# Redesigning a nanobody against a DUF3786 protein from Blautia

One phenylalanine, in a loop of the target, holds this site together: side chains from several separate parts of the binder gather on it. The target is a DUF3786 domain-containing protein from Blautia, and the sequence shown may be one domain of it. The binder is a nanobody, numbered sequentially along the chain shown rather than by an antibody scheme. Nothing here is measured in a laboratory: the structures are computed, and each effect is judged by how a structure prediction model rates the interface.

Target sequence: MQNTYTISYPEFEIHCIDKSDKDAILCNDIHAKILMLRYFSEGDYMKATGSFLSYRDLPWGEVYYRQFYGRCIMRLAKTYGNRQDVFKRLIEKLAGIRQKYGEVSYEFEVFRELKLCFILWSGDEEFPPSAQILFSDNFPMAFAAEDVAYLGDVILDYMKQEEFDI

Starting nanobody: EVQLVESGGGLVQTGDSLRLSCAASGSLSDDDIVAWFRQAPGKQRELVARVDVLDDLDYADFAKVRFTISRDTAKQTVYLQMSSLRPEDTAVYYCAVVQLGRVYWGQGTQVTVSS

This is the structural model for those sequences.
């Protein structure tokens, strides 16, 4: 039963109507809707093997990596790298599962069978904090590299909005 | 796990050029951040130049025109080309590499610029 509402975000389901930023981006983006419909109609071909990819491993990922790094990786690092307690609380709201990478890392499901892993390292006086984002190996079946950057934006916007409730 | 050894420092005259090298042991990759810092006597260590994951270059103001950072992943080496050296460039220069959130430092090489 809970699969209708508790997976509204990060599951990339249309029923995320009550989330202002997510609703504006996902619900109005015809490209995202088309990719979701393809993903659901091709479900058997979208199973992950348990392996994870970096953005550069995605088809055309190297071409778009600069944008993804600035929009998603750098934003994740600057926002949460030195605020890891806040990050932990937010990602656990997404049903995140702690992983062994970095100083703090969590794996979470954005759509059925599609998973992300966020990894953080804190910064110091000489180096800024850093981050990494990994994708389950079925992501290329669902999204182009450019659309993965949009997805990253949506997730980080959602987390920023959820800080208000904690 | 990464060991860094700087070389190429020494005593030079104002206006000279000097090329520093930083040999990395282990696996230096294009995904690593590489940087040069310097520390003059009595001062805090300061950034000279950095190459980010995206090959974006970040130079301190004093270095923007006169210094060039580069890397050669095949040779496992980071370089700092310095030109038009001034006495205020006198410092110990340190190589740094960031891999997976960990920072590795070399021992440093002394550069002394005489009047």
């Amino acid at each position: 039963m809970q699969n209708t509402y508790t997976i509204s975000y990060p599951e990339f389901e249309i029923h995320c109507i009550d989330k202002s930023d997510k609703d504006a981006i996902l619900c109005n983006d015809i490209h995202a809707k088309i990719l979701m419909l393809r993903y659901f109609s091709e479900g058997d071909y979208m199973k992950a093997t348990g392996s994870f990819l970096s953005y550069r491993d995605l088809p055309w990922g190297e071409v778009y990596y600069r944008q993804f790094y600035g929009r998603c990786i750098m934003r994740l690092a600057k926002t949460y790298g030195n605020r890891q307690d806040v990050f932990k609380r937010l990602i656990e709201k997404l049903a995140g599962i702690r992983q062994k990478y970095g100083e703090v890392s969590y794996e979470f499901e954005v759509f059925r069978e599609l998973k992300l892993c966020f990894i953080l390292w804190s910064g110091d006086e000489e180096f800024p904090p850093s981050a990494q984002i990994l994708f389950s190996d079925n992501f290329p079946m669902a999204f182009a590299a450019e659309d993965v950057a949009y997805l990253g934006d949506v997730i980080l916007d959602y987390m920023k909005q959820e800080e208000f409730d904690i | 796990e990464v060991q860094l050894v700087e070389s190429g420092g020494g005593l030079v005259q104002t206006g000279d050029s000097l090329r520093l090298s930083c040999a990395a042991s282990g696996s230096l990759s294009d995904d690593d951040i590489v940087a040069w810092f310097r520390q003059a006597p009595g001062k805090q260590r300061e950034l000279v130049a950095r190459v980010d994951v995206l090959d974006d270059l970040d130079y301190a103001d004093f270095a923007k025109v006169r210094f060039t950072i580069s890397r050669d992943t095949a040779k496992q080496t980071v370089y700092l080309q310095m030109s038009s050296l001034r006495p205020e460039d006198t410092a110990v220069y340190y190589c740094a590499v960031v891999q997976l959130g960990r920072v590795y430092w070399g021992q440093g090489t002394q550069v002394t610029v005489s009047s």

The phenylalanine is target Phe127. In the starting model, binder residues Phe37, Arg50, Ala96, Val98, Val103 and Trp105 all pack against it. Around this greasy centre lie charges. Binder Asp31 pairs with target Arg56, and binder Arg45 with target Glu126. At one edge, CDR2 residues Val53 and Leu54 lie against target Tyr65, Arg66 and Tyr69. At another, CDR3 residue Leu100 meets target Trp121.

## Step 1: p.Val53Glu

Val53, in CDR2, packs on target Tyr69. The change replaces this small nonpolar side chain with a longer, negatively charged one.

Versus the best design so far, the p.Val53Glu variant is probably the weaker binder, so the starting design stays in place. The model offers no placement of Glu53 reliable enough to read contacts from. A likely reason is that a charged group is a poor substitute for a nonpolar one against the tyrosine ring.

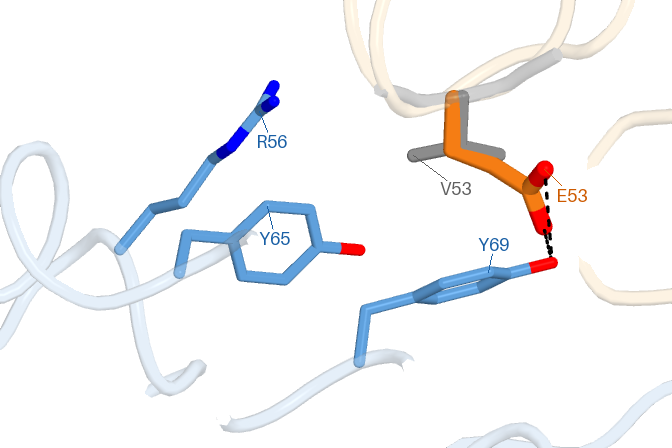
Close-up of p.Val53Glu, with the old side chain in gray, the new one in orange and target residues Arg56, Tyr65 and Tyr69 in blue. Throughout, dashed lines are the polar contacts of just the one model drawn; the text goes by what most predictions agree on, which may be fewer bonds.

## Step 2: p.Leu54Val

Next door in CDR2, Leu54 packs on target Tyr65, Arg66 and Tyr69, and its backbone hydrogen-bonds to Arg66. Valine is also nonpolar, but shorter.

With p.Leu54Val, the predicted affinity of the binder for the target stays about where it was, and the change is not carried forward. Val54 keeps the backbone hydrogen bond and the packing on Arg66 and Tyr69, but no longer packs on Tyr65. Elsewhere, the side chain of binder Arg50 gains a hydrogen bond to the backbone of target Glu126. The tie probably reflects how much nonpolar contact valine preserves.

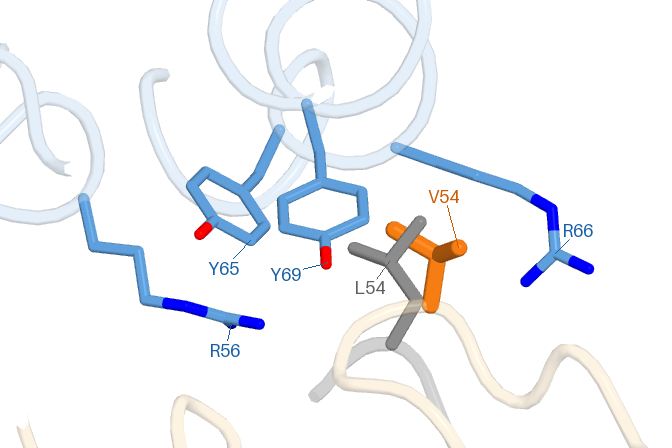
Close-up of p.Leu54Val with target residues Arg56, Tyr65, Arg66 and Tyr69.

## Step 3: p.Arg50Ser/p.Leu54Met

Two CDR2 positions change together. Arg50 packs on target Phe127, while Leu54 makes the contacts with Tyr65, Arg66 and Tyr69 described above. Serine is short and uncharged; methionine is nonpolar and flexible.

Following p.Arg50Ser/p.Leu54Met, binding to the target is predicted to be reduced, and the starting design remains the best so far. The contacts of both new residues are left unsettled by the model. Serine is probably too short to replace arginine's reach across Phe127, though the pair does not show which change does the harm.

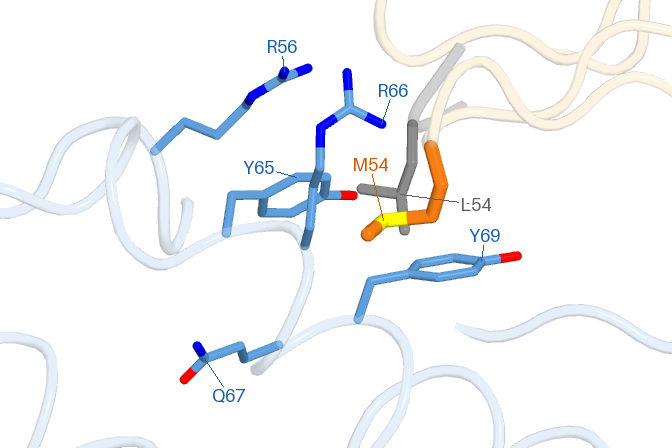
Close-up of p.Leu54Met with target residues Arg56, Tyr65, Arg66, Gln67 and Tyr69.

## Step 4: p.Asp31Trp/p.Arg50Asn/p.Gly101Phe

This step touches three loops. Asp31, in CDR1, forms a salt bridge with target Arg56. Arg50 packs on Phe127. Gly101, in CDR3, only grazes target Trp121 and Ser130.

The triple variant is predicted to engage the target less strongly than the best design so far does, and it is set aside. None of the three new side chains settles into a trustworthy position. Tryptophan carries no charge, so it cannot replace aspartate's salt bridge to Arg56, which plausibly contributes to the loss; the separate effects remain unknown.

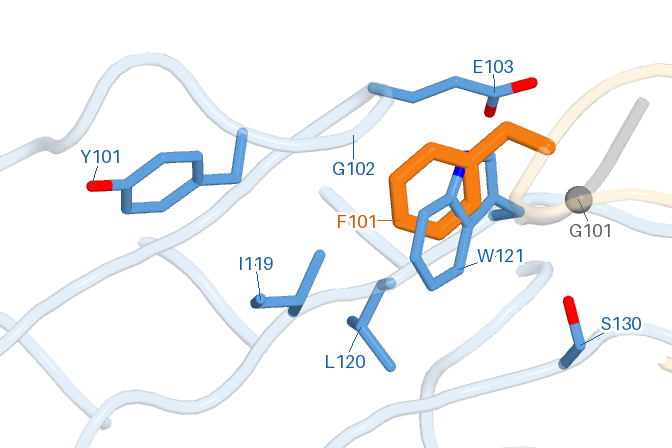
Close-up of p.Gly101Phe, laid onto the earlier design's pose, with target residues Tyr101, Gly102, Glu103, Ile119, Leu120, Trp121 and Ser130.

## Step 5: p.Leu100Asn/p.Val103Ile

Both changes fall in CDR3. Leu100 packs on target Trp121 and hydrogen-bonds to it through its backbone; Val103 packs on Phe127. Asparagine is polar, whereas isoleucine is a slightly larger nonpolar residue.

By the model's reckoning, p.Leu100Asn/p.Val103Ile appears to compromise binding, and the starting design is kept. No dependable contacts can be assigned to Asn100 or Ile103. Polar asparagine probably suits the face of Trp121 less well than leucine, but the two changes are not separated.

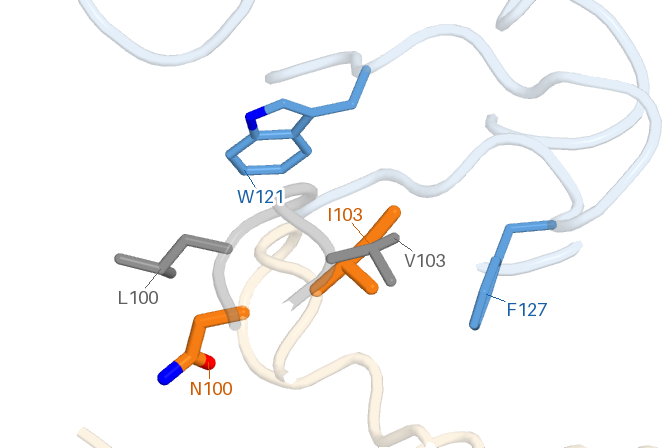
Close-up of p.Leu100Asn/p.Val103Ile with target residues Trp121 and Phe127.

## Step 6: p.Gly101Ala

Gly101 now changes alone. It sits in CDR3, lightly brushing target Trp121 and Ser130, and alanine adds a single methyl group.

Versus the best design so far, the p.Gly101Ala variant is probably the weaker binder, so glycine stays. The model is unsure where Ala101 sits, and the slight contacts of the original glycine do not explain the loss.

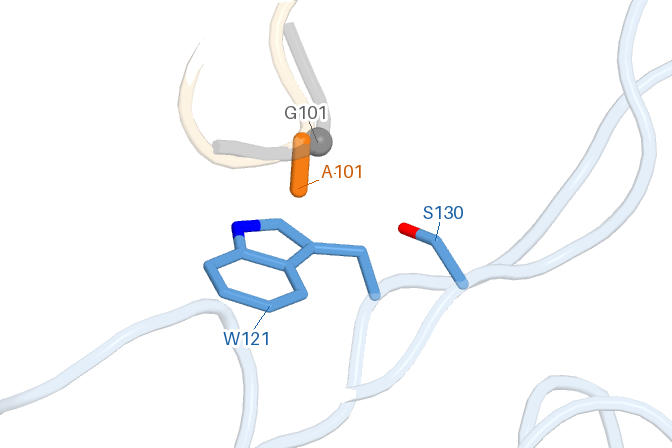
Close-up of p.Gly101Ala, laid onto the earlier design's pose, with target residues Trp121 and Ser130.

## Step 7: p.Asp52Tyr/p.Leu100Pro

Asp52, in CDR2, makes only marginal contact with target Tyr69. Leu100, in CDR3, packs on Trp121 and holds it with a backbone hydrogen bond. The changes bring in a bulky aromatic residue and a rigid proline.

With p.Asp52Tyr/p.Leu100Pro, the predicted affinity of the binder for the target falls, and neither change is kept. Neither new residue has a contact pattern that can be relied on. Proline's stiffness may disturb the backbone around position 100, though tyrosine's share in the result is unknown.

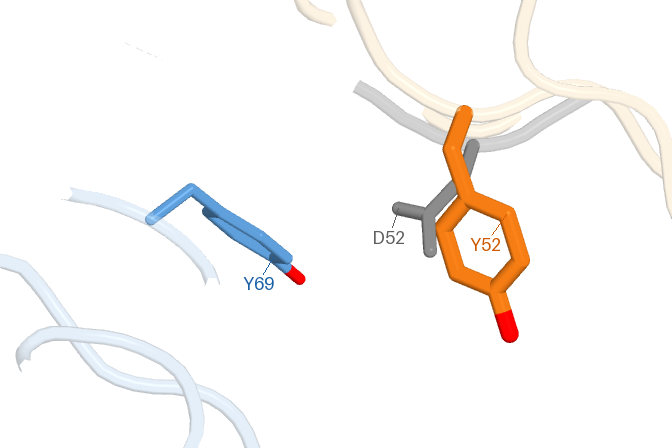
Close-up of p.Asp52Tyr, laid onto the earlier design's pose, with target residue Tyr69.

## Step 8: p.Asp58Glu

Asp58 belongs to CDR2 but has no lasting contact with the target. Glutamate keeps the negative charge on a slightly longer side chain.

Following p.Asp58Glu, binding to the target is predicted to be enhanced, and this variant becomes the best design so far. Glu58 makes no lasting target contact either, so the interface offers no direct explanation for the gain.

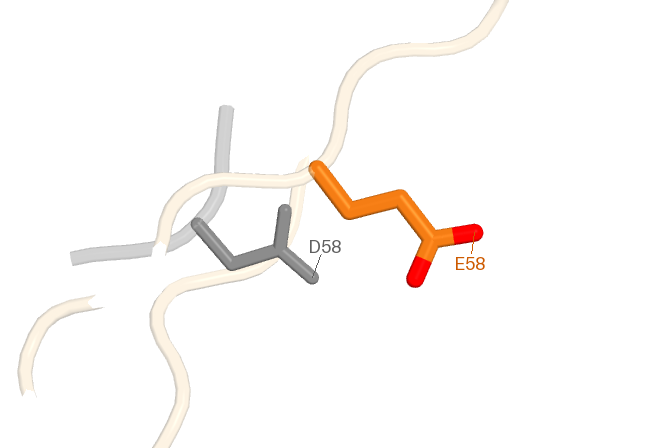
Close-up of p.Asp58Glu, with no target residue close enough to be drawn.

## Step 9: p.Ala35Trp/p.Leu54Asp

Starting from the Glu58 design, two nonpolar contacts change. Ala35, in CDR1, packs on target Phe127. Leu54 packs on Arg66 and Tyr69, with its backbone hydrogen-bonded to Arg66. Tryptophan is far larger than alanine, and aspartate is charged.

The double variant is predicted to engage the target far less strongly than the best design so far does, and the Glu58 design is retained. The model cannot place Trp35 or Asp54 with confidence. Tryptophan may simply be too large for the space alanine fills beside Phe127, but Asp54 could be equally to blame.

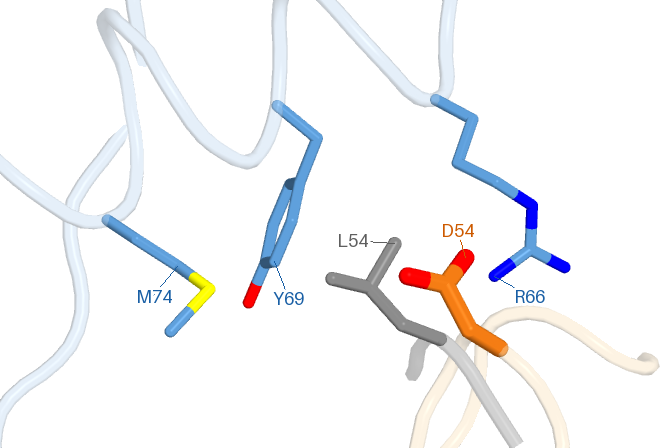
Close-up of p.Leu54Asp, laid onto the earlier design's pose, with target residues Arg66, Tyr69 and Met74.

## Step 10: p.Arg50Lys/p.Leu100Phe/p.Gly101Pro

In the Glu58 design, the Arg50 side chain hydrogen-bonds to the backbone of target Glu126 and packs on Phe127. Leu100 touches Trp121 only lightly, as Gly101 does Trp121 and Ser130. Lysine preserves the positive charge, phenylalanine adds an aromatic ring, and proline replaces the most flexible residue with the most rigid.

In the model's estimate, p.Arg50Lys/p.Leu100Phe/p.Gly101Pro appears to compromise binding severely, and the Glu58 design carries on. The predicted positions of all three replacements are too uncertain to interpret. Exchanging flexible glycine for rigid proline may strain CDR3, but the contributions cannot be untangled.

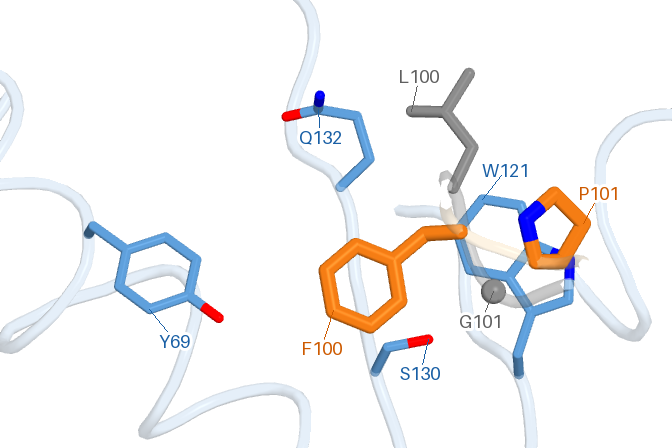
Close-up of p.Leu100Phe/p.Gly101Pro, laid onto the earlier design's pose, with target residues Tyr69, Trp121, Ser130 and Gln132.

## Step 11: p.Arg50Asn/p.Asp55Asn

Both changes remove a charge from CDR2. Arg50 holds the Glu126 backbone and packs on Phe127, while Asp55 forms a salt bridge with target Arg66.

Versus the best design so far, the p.Arg50Asn/p.Asp55Asn variant is probably a much weaker binder, and both original residues stay. Neither asparagine yields contacts worth trusting. Neutral Asn55 cannot form the salt bridge to Arg66, a plausible part of the loss, although Asn50 arrives with it.

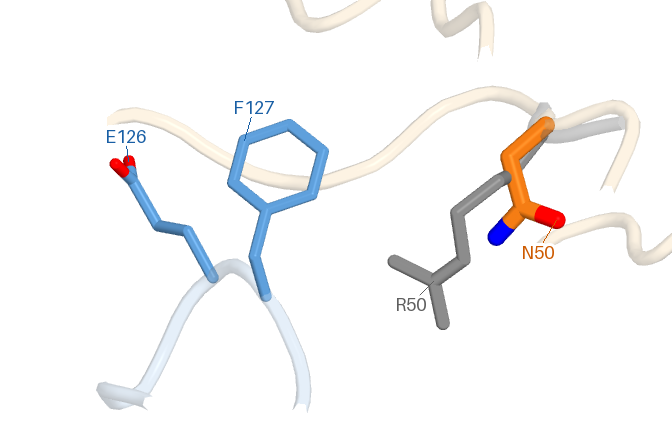
Close-up of p.Arg50Asn, laid onto the earlier design's pose, with target residues Glu126 and Phe127.

## Step 12: p.Gly101Ala

The glycine-to-alanine change returns, now in the Glu58 design. Gly101 still lies at the fringe of target Trp121 and Ser130.

With p.Gly101Ala, the predicted affinity of the binder for the target falls sharply, and glycine is kept again. Ala101 has no well-defined placement, and the contacts once more leave the size of the effect unexplained.

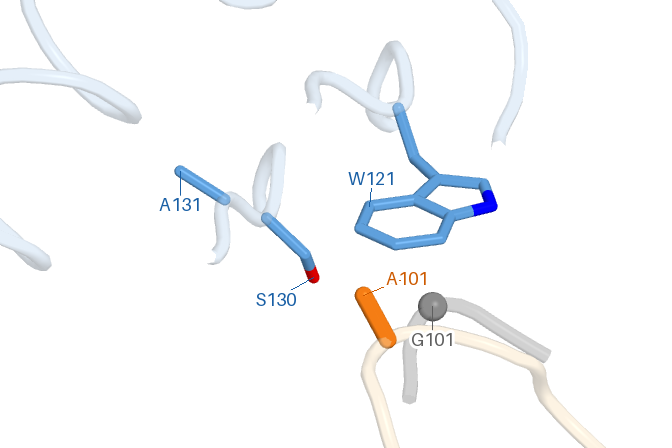
Close-up of p.Gly101Ala with target residues Trp121, Ser130 and Ala131.

## Step 13: p.Asp30Arg/p.Val103Lys

Asp30, in CDR1, has no stable target contact. Val103, in CDR3, packs on Phe127. Each change introduces a positive charge, the first in place of a negative one.

Following p.Asp30Arg/p.Val103Lys, binding to the target is predicted to be enhanced, and the double variant becomes the best design so far. Arg30 forms a salt bridge with target Glu62 and packs on Arg56, despite their like charges. Lys103 pairs with Asp124 while still packing on Phe127. Val53 gains a backbone hydrogen bond to Arg56 and Leu54 packs on Tyr65, whereas Arg50 loses its packing on Phe127. The new pairings of opposite charges probably help, but the two changes are not tested apart.

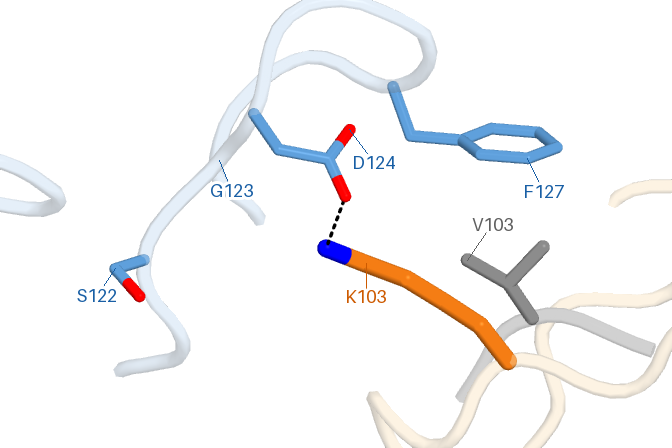
Close-up of p.Val103Lys with target residues Ser122, Gly123, Asp124 and Phe127.

## Step 14: p.Val53Pro/p.Gln99His/p.Gly101Ala

Val53 packs on Tyr69 and hydrogen-bonds to Arg56 through its backbone. Gln99, in CDR3, has no stable target contact, and Gly101 just reaches Trp121 and Ser130. Proline is nonpolar and rigid, histidine brings a ring, and alanine appears at 101 once more, now beside Arg30 and Lys103.

The triple variant is predicted to engage the target far more strongly than the best design so far does, and it takes over that role. Pro53 keeps the backbone hydrogen bond and packs on both Tyr65 and Tyr69; Ala101 packs on Ile119 and Leu120; His99 still has no stable contact. Asp31 gains a hydrogen bond to Ser54 and packing on Tyr65, and Ile33 packs on Phe127. In exchange, Leu100 loses its backbone hydrogen bond to Trp121, and Trp105 its packing on Phe127. The added nonpolar contact probably contributes, with credit shared among changes that were made together.

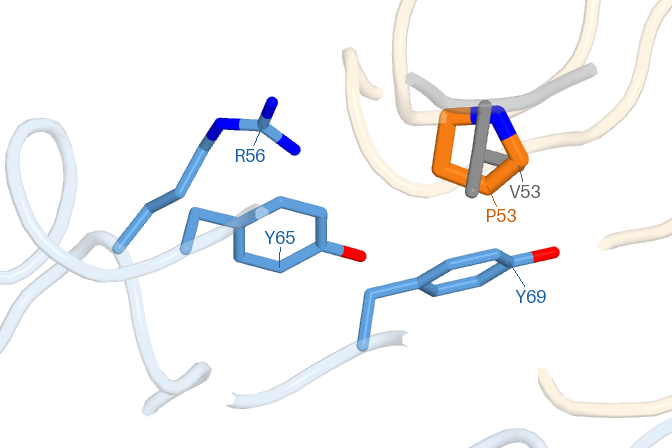
Close-up of p.Val53Pro with target residues Arg56, Tyr65 and Tyr69.

## Step 15: p.Arg50Leu/p.Asp52Glu/p.Leu54Trp

Three CDR2 residues change. Arg50 hydrogen-bonds to the Glu126 backbone and packs on Phe127, Asp52 sits at the margin of Tyr69, and Leu54 packs on Tyr65, Arg66 and Tyr69. Leucine is nonpolar, glutamate keeps its predecessor's charge, and tryptophan is much bulkier than leucine.

On the model's evidence, p.Arg50Leu/p.Asp52Glu/p.Leu54Trp appears to compromise binding badly, and the previous design stands. The new CDR2 side chains find no convincing arrangement. Leucine's side chain cannot make arginine's hydrogen bond to Glu126, which may account for some of the loss, but not demonstrably all of it.

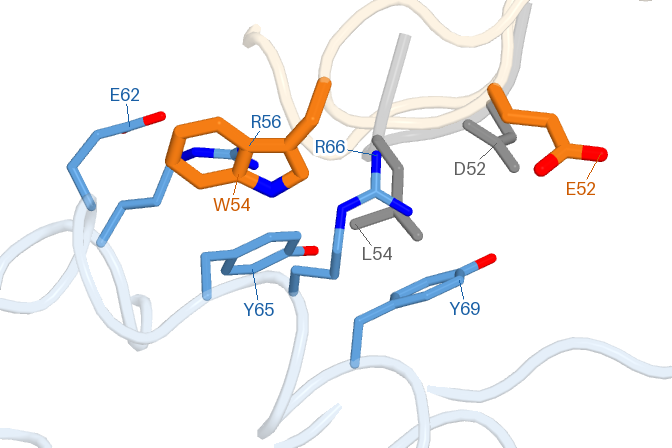
Close-up of p.Asp52Glu/p.Leu54Trp, laid onto the earlier design's pose, with target residues Arg56, Glu62, Tyr65, Arg66 and Tyr69.

## The best design overall

The design from step 14 finishes as the best, predicted to bind far more strongly than the start. It carries p.Asp30Arg/p.Val53Pro/p.Asp58Glu/p.Gln99His/p.Gly101Ala/p.Val103Lys.

Final nanobody: EVQLVESGGGLVQTGDSLRLSCAASGSLSRDDIVAWFRQAPGKQRELVARVDPLDDLEYADFAKVRFTISRDTAKQTVYLQMSSLRPEDTAVYYCAVVHLARKYWGQGTQVTVSS

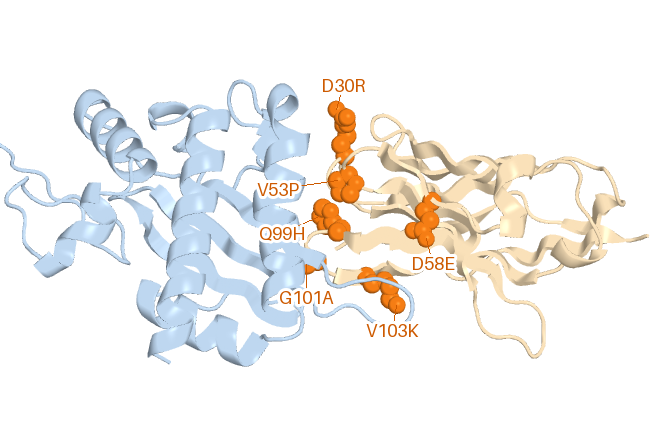
The whole final complex, with the target in pale blue, the binder in pale orange and the side chains that differ from the start as orange spheres.

## What this target wants from a binder

The predictions favor a nonpolar cluster around target Phe127, built in the final model by Ile33, Ala35, Phe37, Ala96 and Val98, with Arg50 and Lys103 adding contact. Position 35 probably needs to stay small, though tryptophan was tried there only alongside another change. Arg50 looks worth keeping: serine, asparagine, lysine and leucine all appear in weaker variants, but always with other changes.

Around that cluster, the predictions favor matched charges: Arg30 facing Glu62, Asp31 facing Arg56, Arg45 facing Glu126, Lys103 facing Asp124 and Glu126, and an acid facing Arg66, a role Asp56 fills in the final model. Removing Asp31 or Asp55 accompanies predicted losses, again never in isolation.

Against Tyr65 and Tyr69, position 53 favors a nonpolar residue: glutamate alone is predicted to weaken binding, while proline belongs to the strongest combination. Position 54 suits a modest nonpolar side chain, since valine roughly matches leucine; methionine, aspartate and tryptophan appear only in weaker combinations. Leucine is also the safer choice at 100, where asparagine, proline and phenylalanine all accompany losses.

Position 101 calls for the most caution. Alanine is predicted to hurt twice on its own, yet it sits in the best design, packed on Ile119 and Leu120. Its value seems to depend on its surroundings, so a change that fails in one design may merit another try after its neighbors change. Glu58 is favored too, for reasons the contacts do not reveal.